Biochemist: How does a binder hold on to a patch made largely of small and nonpolar side chains, with little charge to pair with? That is the problem at this mostly helical site on a Maf-like protein from Rhabditomorpha.

The target sequence is: MTSPLVILASSSINRLRLLRSINIEPKVVCSNYEEDLPKTLPVREFVEQTAHEKLKSVRSDMREKQEPFDVIIACDTVIYFENEIIGKPVNKEDAIATLKRLRNKTHLCYTGVSLAYPDETEDVFNVETTIAFGDFPDSLIEAYVATGEPLSKAGSYGIQGFASVFVKSVHGCYSNIVGLPIHETRYRLVEMLEVLITGSGEYYWVTLRDC

The starting design, a 94-residue minibinder, is: HGGSLSEAQRELLEKQLVLMFRAYAIAKQFFKDDGEMNERVDEIFAYIAEELEERPFASAEEFAEFILDKVAEGTGSPQELLDLIRALLDEILQ

Structure prediction before any mutation:
């Protein structure tokens, strides 16, 4: 039984953990792609093109090293509110201001995903998830920002951490907010890779190129 | 929450979350240069968060003492840390 060579073009521990949760053990290969696309692009195009540029960078590096792969996976995740792509806060005051903007409102998360296969087939798509924040006092926002967790997160929050207390509801794919839309990604991968399910309910990925 | 919380219940929970997040921030700053203990702080506060979610605390004061007890137990009771946390929690509780 030969496991597929899956390349994750991301340094995100959350994306690595998501792939492991569906029994994929990827090789992590990060690119030096400098994210320079204008945030005035339509958000769906922005995340797709950013994911695709990360993929091309990693694929180029792997071709130079003559490393084989069965699929390369690259991603880009943003928070979107009031027609604005919301990035990481510049400081704690910015994080507080951002959370006050999102309070008692609905915002969107977009993840762009780019897949590439050895036969030069590519698949580029995006997934949208809706997040509703509840109403919560300024003192709770300030206390959350004091933890430091928001400073490294787009939208000034991380869904898997302490900020779960702010979330009233989620409509759509939850793992999309974490950084990789597992449901849609699995659907796309099944056409190029095959899944074997053991008697215990675990499953394994195999390459279709083996006859 | 299958139903809505009362105003009093919501205010209590929000105050308890403020206490926990502020204590966490102090502990993380206190151990910023001790990576092993800094990770231990994450474990302590994950447990505190789980307990708050799983069982009621009768008051914000009861929860504040719970926080202090668990930080003391998990960190070996550095007095400077406990004094910093107690001072802040007392200020929030006033």
């Amino acid at each position: 039984m030969t496991s597929p060579l899956v390349i994750l073009a991301s340094s995100s521990i959350n994306r690595l953990r998501l792939l492991r949760s569906i029994n994929i053990e990827p090789k992590v290969v990060c690119s030096n792609y400098e994210e320079d696309l204008p945030k005035t692009l339509p958000v769906r195009e922005f995340v797709e093109q950013t994911a695709h540029e990360k993929l091309k960078s990693v694929r180029s590096d792997m071709r130079e090293k003559q490393e084989p792969f069965d699929v390369i996976i690259a991603c880009d995740t943003v928070i979107y509110f009031e027609n604005e792509i919301i990035g990481k806060p510049v400081n704690k005051e910015d994080a507080i201001a951002t959370l006050k903007r999102l309070r008692n409102k609905t915002h969107l998360c977009y993840t762009g995903v780019s897949l590439a296969y050895p036969d030069e087939t590519e698949d580029v798509f995006n997934v949208e998830t809706t997040i509703a924040f509840g109403d919560f006092p300024d003192s709770l926002i300030e206390a959350y920002v004091a933890t430091g967790e928001p400073l490294s997160k787009a939208g000034s929050y991380g869904i898997q951490g302490f900020a779960s207390v702010f979330v009233k509801s989620v409509h759509g794919c939850y793992s999309n907010i974490v950084g990789l839309p597992i449901h849609e990604t699995r659907y796309r991968l099944v056409e190029m890779l095959e899944v074997l399910i053991t008697g215990s309910g675990e499953y394994y990925w195999v390459t279709l190129r083996d006859c | 929450h299958g139903g809505s919380l009362s105003e009093a219940q919501r205010e209590l929970l929000e105050k308890q979350l403020v206490l926990m997040f502020r204590a966490y921030a102090i502990a993380k700053q206190f151990f910023k240069d001790d990576g092993e203990m800094n990770e231990r702080v994450d474990e302590i506060f994950a447990y505190i968060a789980e307990e708050l979610e799983e069982r009621p605390f009768a008051s914000a004061e009861e929860f504040a003492e719970f926080i202090l007890d668990k930080v003391a137990e998990g960190t070996g009771s550095p007095q400077e840390l406990l004094d910093l946390i107690r001072a802040l929690l007392d200020e929030i509780l006033q």

Structural biologist: The structures are computed rather than measured, as is every verdict on whether a swap strengthens, weakens or maintains binding. The binder's first helix lies across the site. Its Leu17, Val18 and Phe21 gather around target Leu140, with Glu14 on one side and Arg22, Tyr24 and Ala25 on the other. Each step alters the running best, initially this design.

Biochemist: What does R22I do to the binder?

Structural biologist: It is predicted to diminish binding sharply. Arg22 rests against target Ala143, whereas the isoleucine variant finds no reliable binding position. A side chain that branches right beside the backbone may fit poorly here. Arg22 stays.

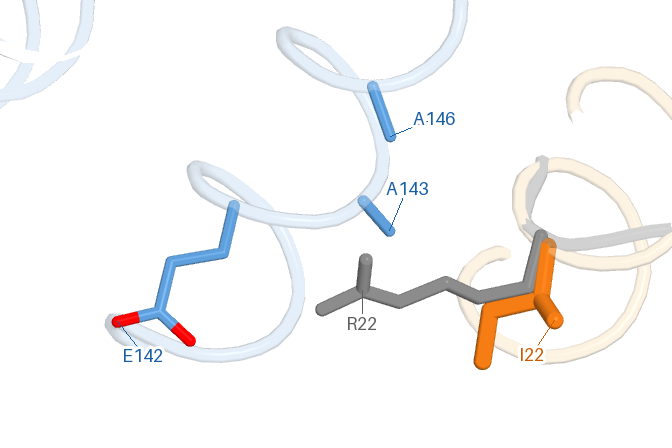
R22I overlaid on the earlier pose near target Glu142, Ala143 and Ala146, with the old side chain gray, the new one orange and target residues blue. Each close-up shows one of several predicted models, with close polar atoms joined by dashes; only those that persist from model to model count as bonds in the text.

Biochemist: What about L17V+F21W?

Structural biologist: The pair is expected to reduce affinity greatly, and is dropped. Binder Leu17 touches target Leu140 and Val165, while Phe21 sits among target Leu140, Ala143, Tyr144, Thr147 and Phe162. The variant cannot be placed with confidence. Valine might leave a gap, or tryptophan might crowd its neighbors, but the effects cannot be separated.

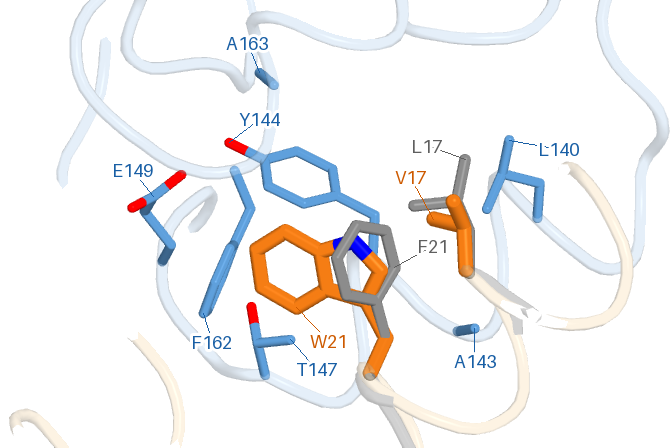
L17V+F21W overlaid on the earlier pose, with target residues including Leu140, Tyr144 and Phe162.

Biochemist: And F21V alone?

Structural biologist: That is predicted to be severely damaging, with no dependable model of the complex. Valine is nonpolar, but probably too short to span the space Phe21 fills between target Leu140 and Phe162.

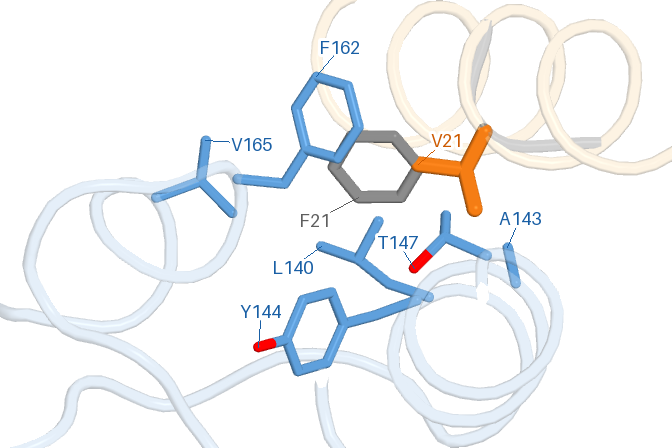
F21V overlaid on the earlier pose, among target Leu140, Ala143, Tyr144 and Phe162.

Biochemist: How does F21I compare with the running best?

Structural biologist: It is predicted to bind far more weakly, and again the docking is uncertain. Isoleucine adds a carbon to valine but retains the early branch, so it may still lack the reach or shape for this hollow. The starting design remains the running best.

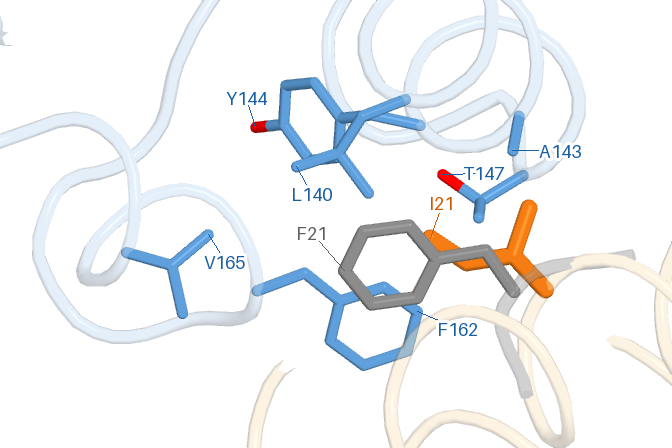
F21I with target Leu140, Ala143, Tyr144 and Phe162.

Biochemist: What happens with F21M?

Structural biologist: It is predicted to boost binding, and gives a new running best. Met21 meets the same target residues as phenylalanine did: Leu140, Ala143, Tyr144, Thr147 and Phe162. The contacts alone therefore don't explain the gain. Plausibly a long, unbranched, nonpolar chain adapts to the hollow better than a rigid ring.

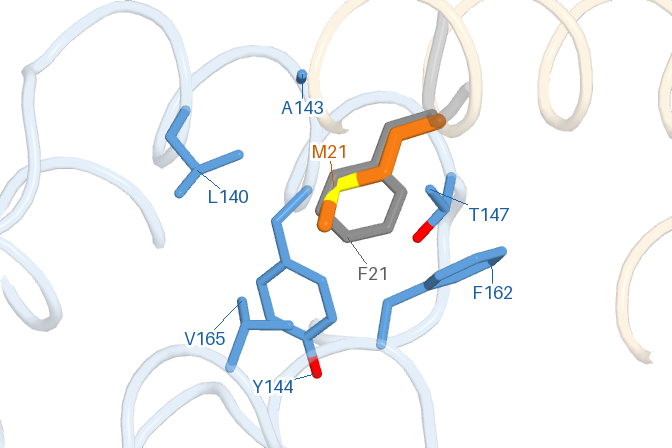
F21M with target Leu140, Ala143, Tyr144, Thr147 and Phe162.

Biochemist: With Met21 in place, what does R22Y do?

Structural biologist: It is expected to enhance affinity, so it is carried forward too. Arginine touched target Ala143, and tyrosine covers Ala146 as well. Alanines leave a helix surface low and open, which may suit a flat ring lying over it.

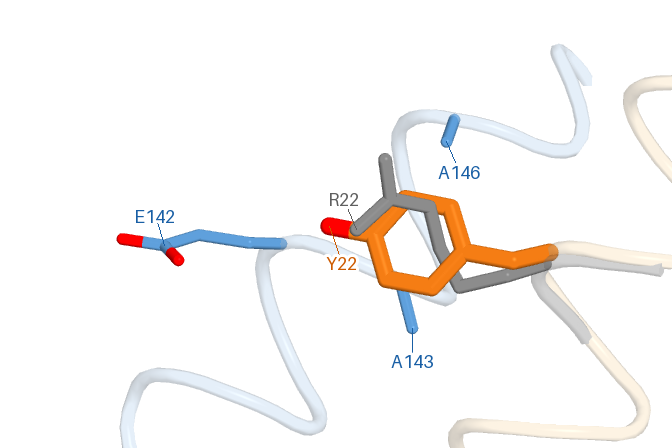
R22Y beside target Glu142, Ala143 and Ala146.

Biochemist: What comes of G35P?

Structural biologist: It is predicted to diminish binding substantially, and is discarded. Neither glycine nor proline at this position in the binder's second helix has lasting contact with the target. Elsewhere, binder Arg10 loses a hydrogen bond to the backbone of target Asp135. Proline restricts the backbone and lacks an amide hydrogen, so it may distort the helix and affect the interface indirectly.

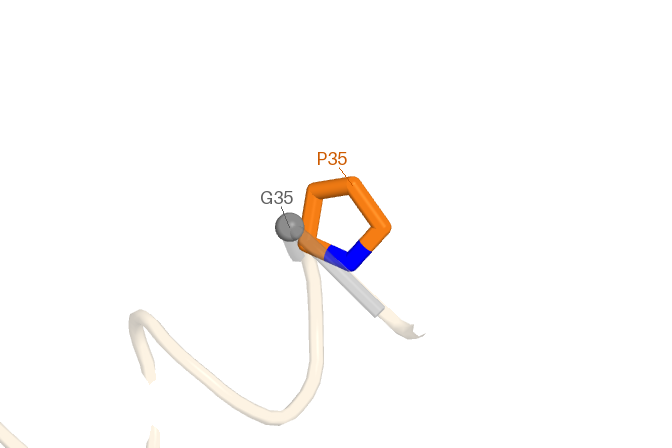
G35P, with no target residue near enough to draw.

Biochemist: How does Y22L+Y24G fare?

Structural biologist: The variant is predicted to bind much more weakly. Binder Tyr22 covered target Ala143 and Ala146, and Tyr24 lay against target Thr147 and Phe162. Without those rings, no convincing arrangement emerges. Glycine also tends to destabilize helices, though either swap could be responsible. Both tyrosines stay.

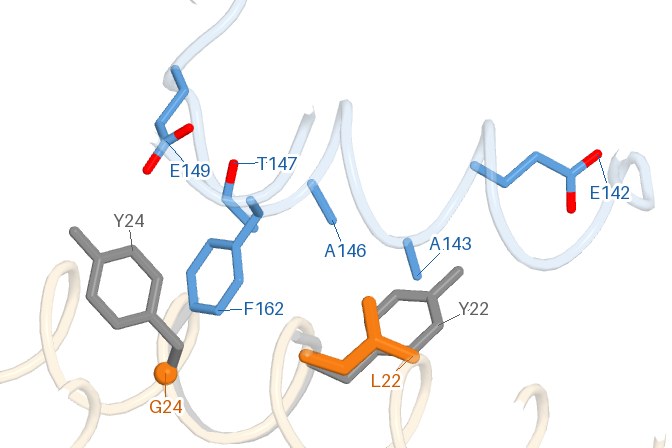
Y22L+Y24G overlaid on the earlier pose, with target residues including Ala143, Ala146, Thr147 and Phe162.

Biochemist: And M21Y+Y24Q?

Structural biologist: Together they are predicted to be highly damaging, and neither is kept. Binder Met21 and Tyr24 both touched target Thr147 and Phe162, but the variant has no trustworthy placement. Tyrosine may push a hydroxyl into the nonpolar hollow, while glutamine gives up an aromatic surface. This step cannot apportion the loss.

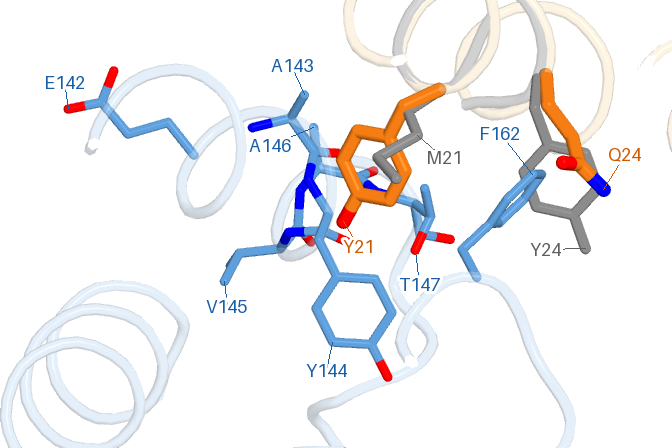
M21Y+Y24Q overlaid on the earlier pose, with target residues including Ala143, Tyr144, Thr147 and Phe162.

Biochemist: What is the result of E14D+A49K?

Structural biologist: The combination is predicted to be advantageous, and becomes the running best. Binder Asp14 keeps glutamate's contact with Pro137 in a target loop. On the binder's second helix, Ala49 had no persistent partner, but Lys49 reaches target Phe162, perhaps laying its hydrocarbon stem against the ring. Neither swap can be credited alone. The hydrogen bond from binder Arg10 to target Asp135 disappears here too, so its loss hardly accounts for the G35P result by itself.

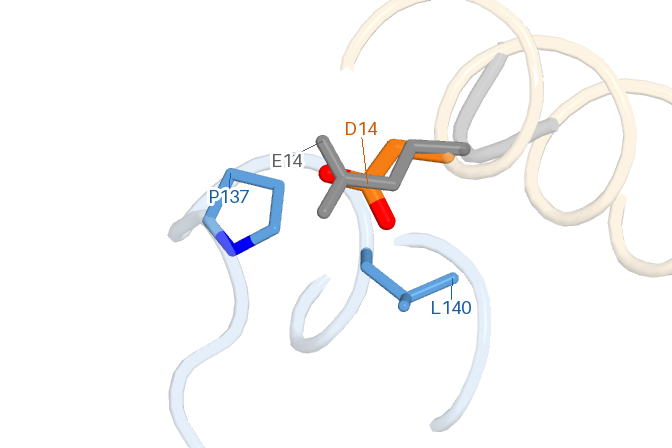
E14D beside target Pro137 and Leu140.

Biochemist: From there, what does D14G do?

Structural biologist: It is expected to reduce affinity markedly. Aspartate leans on target Pro137, whereas glycine loses that contact and only grazes target Leu140. Both acidic residues supply a side chain to meet the proline, and glycine may also loosen the binder's helix. Asp14 is retained.

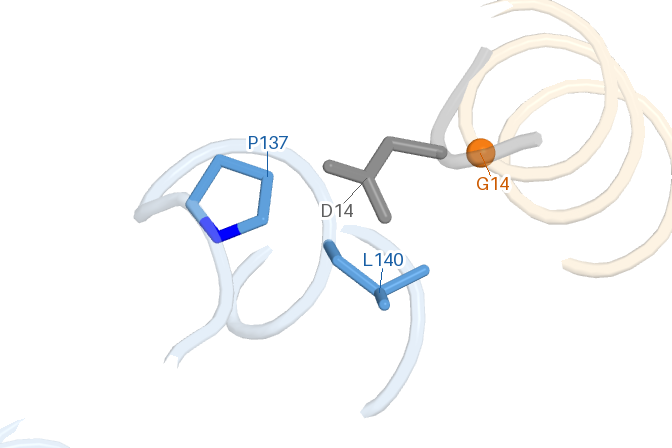
D14G near target Pro137 and Leu140.

Biochemist: What about P56G?

Structural biologist: It is predicted to be tolerated, with no real gain, so Pro56 stays. The position lies in a binder loop, and neither residue engages the target consistently. Extra flexibility there seems to matter little.

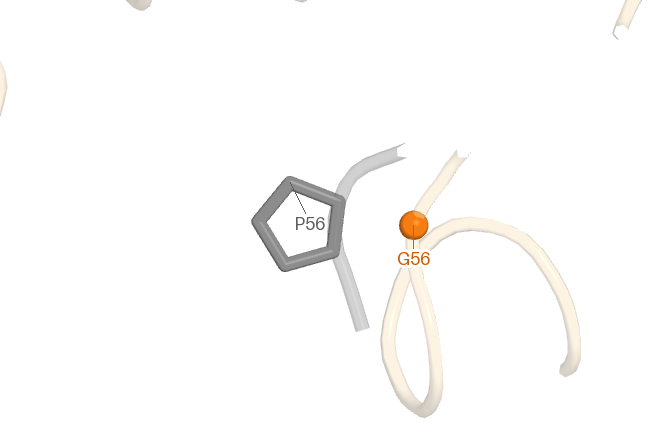
P56G, with no target residue within drawing range.

Biochemist: How does Y22H turn out?

Structural biologist: It is expected to leave affinity about the same. Histidine keeps the contact with target Ala143 but loses Ala146. That suggests tyrosine's advantage over arginine owes more to having a ring than to reaching Ala146. The running best keeps Tyr22.

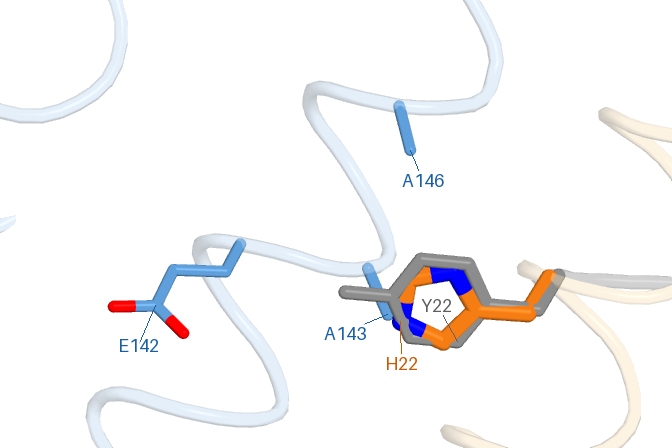
Y22H beside target Glu142, Ala143 and Ala146.

Biochemist: And P78N?

Structural biologist: It is predicted to preserve binding, and is not adopted. This is another binder loop position with no sustained target contact before or after, which probably explains why a polar replacement makes little difference.

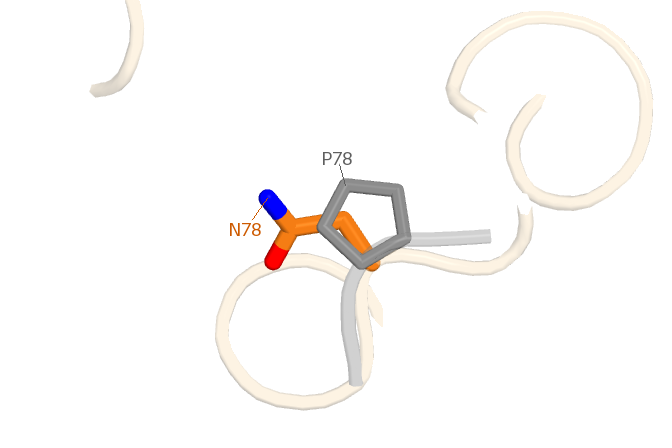
P78N, with no target residue close enough to show.

Biochemist: What does Y24F do?

Structural biologist: It is predicted to bind about as tightly as the running best, which keeps Tyr24. Phenylalanine lies against target Thr147 and Phe162 just as tyrosine does, so the hydroxyl appears dispensable.

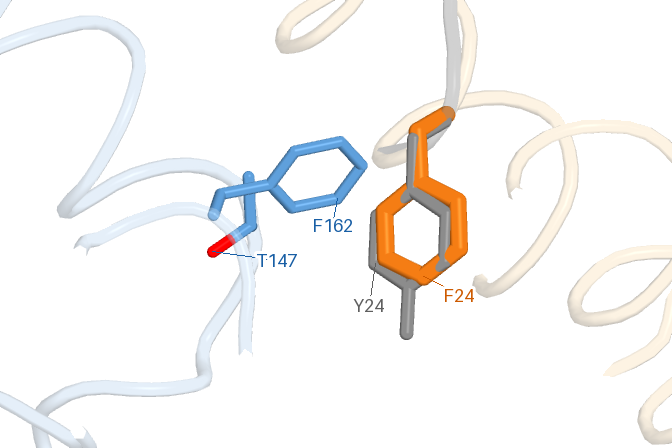
Y24F against target Thr147 and Phe162.

Biochemist: What happens with M21Q?

Structural biologist: It is predicted to diminish binding drastically. Methionine nestles between target Leu140, Tyr144 and Phe162, but the glutamine variant yields no credible complex. Their lengths are similar, so polarity is the likely problem: an amide is costly to bury without hydrogen-bond partners. Met21 stays.

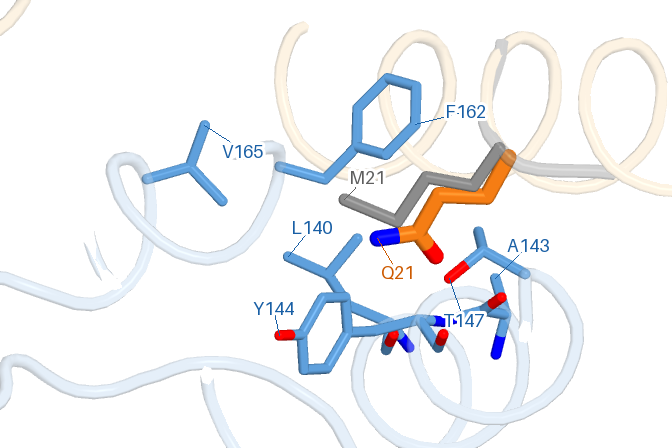
M21Q overlaid on the earlier pose, among target Leu140, Ala143, Tyr144 and Phe162.

Biochemist: And Y22W?

Structural biologist: It is predicted to be tolerated, without improving on tyrosine, and is not taken up. Tryptophan covers the same target Ala143 and Ala146. This surface apparently has room for a larger ring but offers no reward for it.

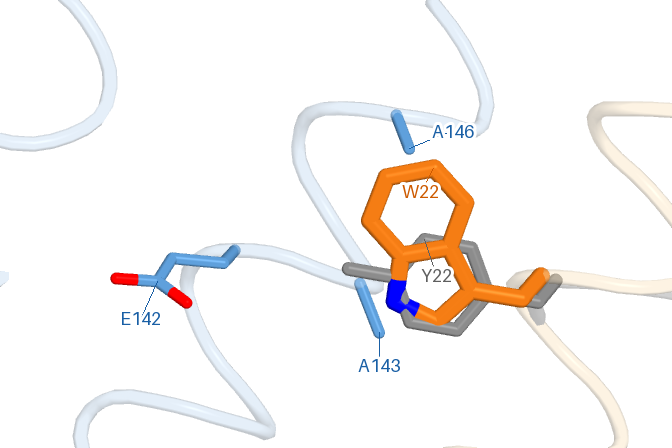
Y22W beside target Glu142, Ala143 and Ala146.

Biochemist: Which design comes out best overall?

Structural biologist: The one carrying E14D+F21M+R22Y+A49K. It is predicted to bind far more tightly than the starting design, and its interface is modelled with confidence.

Its sequence is: HGGSLSEAQRELLDKQLVLMMYAYAIAKQFFKDDGEMNERVDEIFAYIKEELEERPFASAEEFAEFILDKVAEGTGSPQELLDLIRALLDEILQ

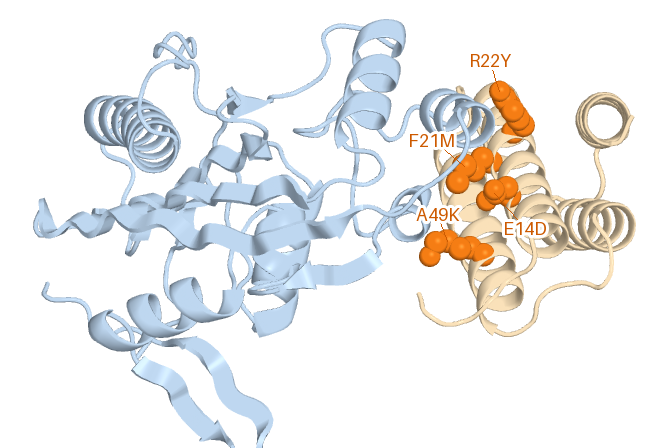
The final complex, with the target pale blue, the binder pale orange and side chains that differ from the start as orange spheres.

Biochemist: So what does this target want from a binder?

Structural biologist: The predictions favor a helix with a long, nonpolar side chain at binder position 21, in the hollow lined by target Leu140, Ala143, Tyr144, Thr147 and Phe162. Methionine does best, with phenylalanine behind it. At binder position 22 they favor an aromatic ring over target Ala143, whether tyrosine, histidine or tryptophan. At 24, tyrosine and phenylalanine serve equally against target Thr147 and Phe162.

Around that center, binder Leu17 and Val18 cover target Leu140, Ala25 meets target Ala146, and Met20 adds to the packing on target Phe162, though none is tested alone. Binder Asp14 against target Pro137 and Lys49 against target Phe162 are favored as a pair, while binder loop positions 56 and 78 accept the swaps tried.

The predictions argue against valine, isoleucine or glutamine at binder position 21, isoleucine at 22, glycine at 14 and proline at 35. Bulkier rings at 21 and loss of the ring at 24 also look risky, but that evidence comes only from paired swaps.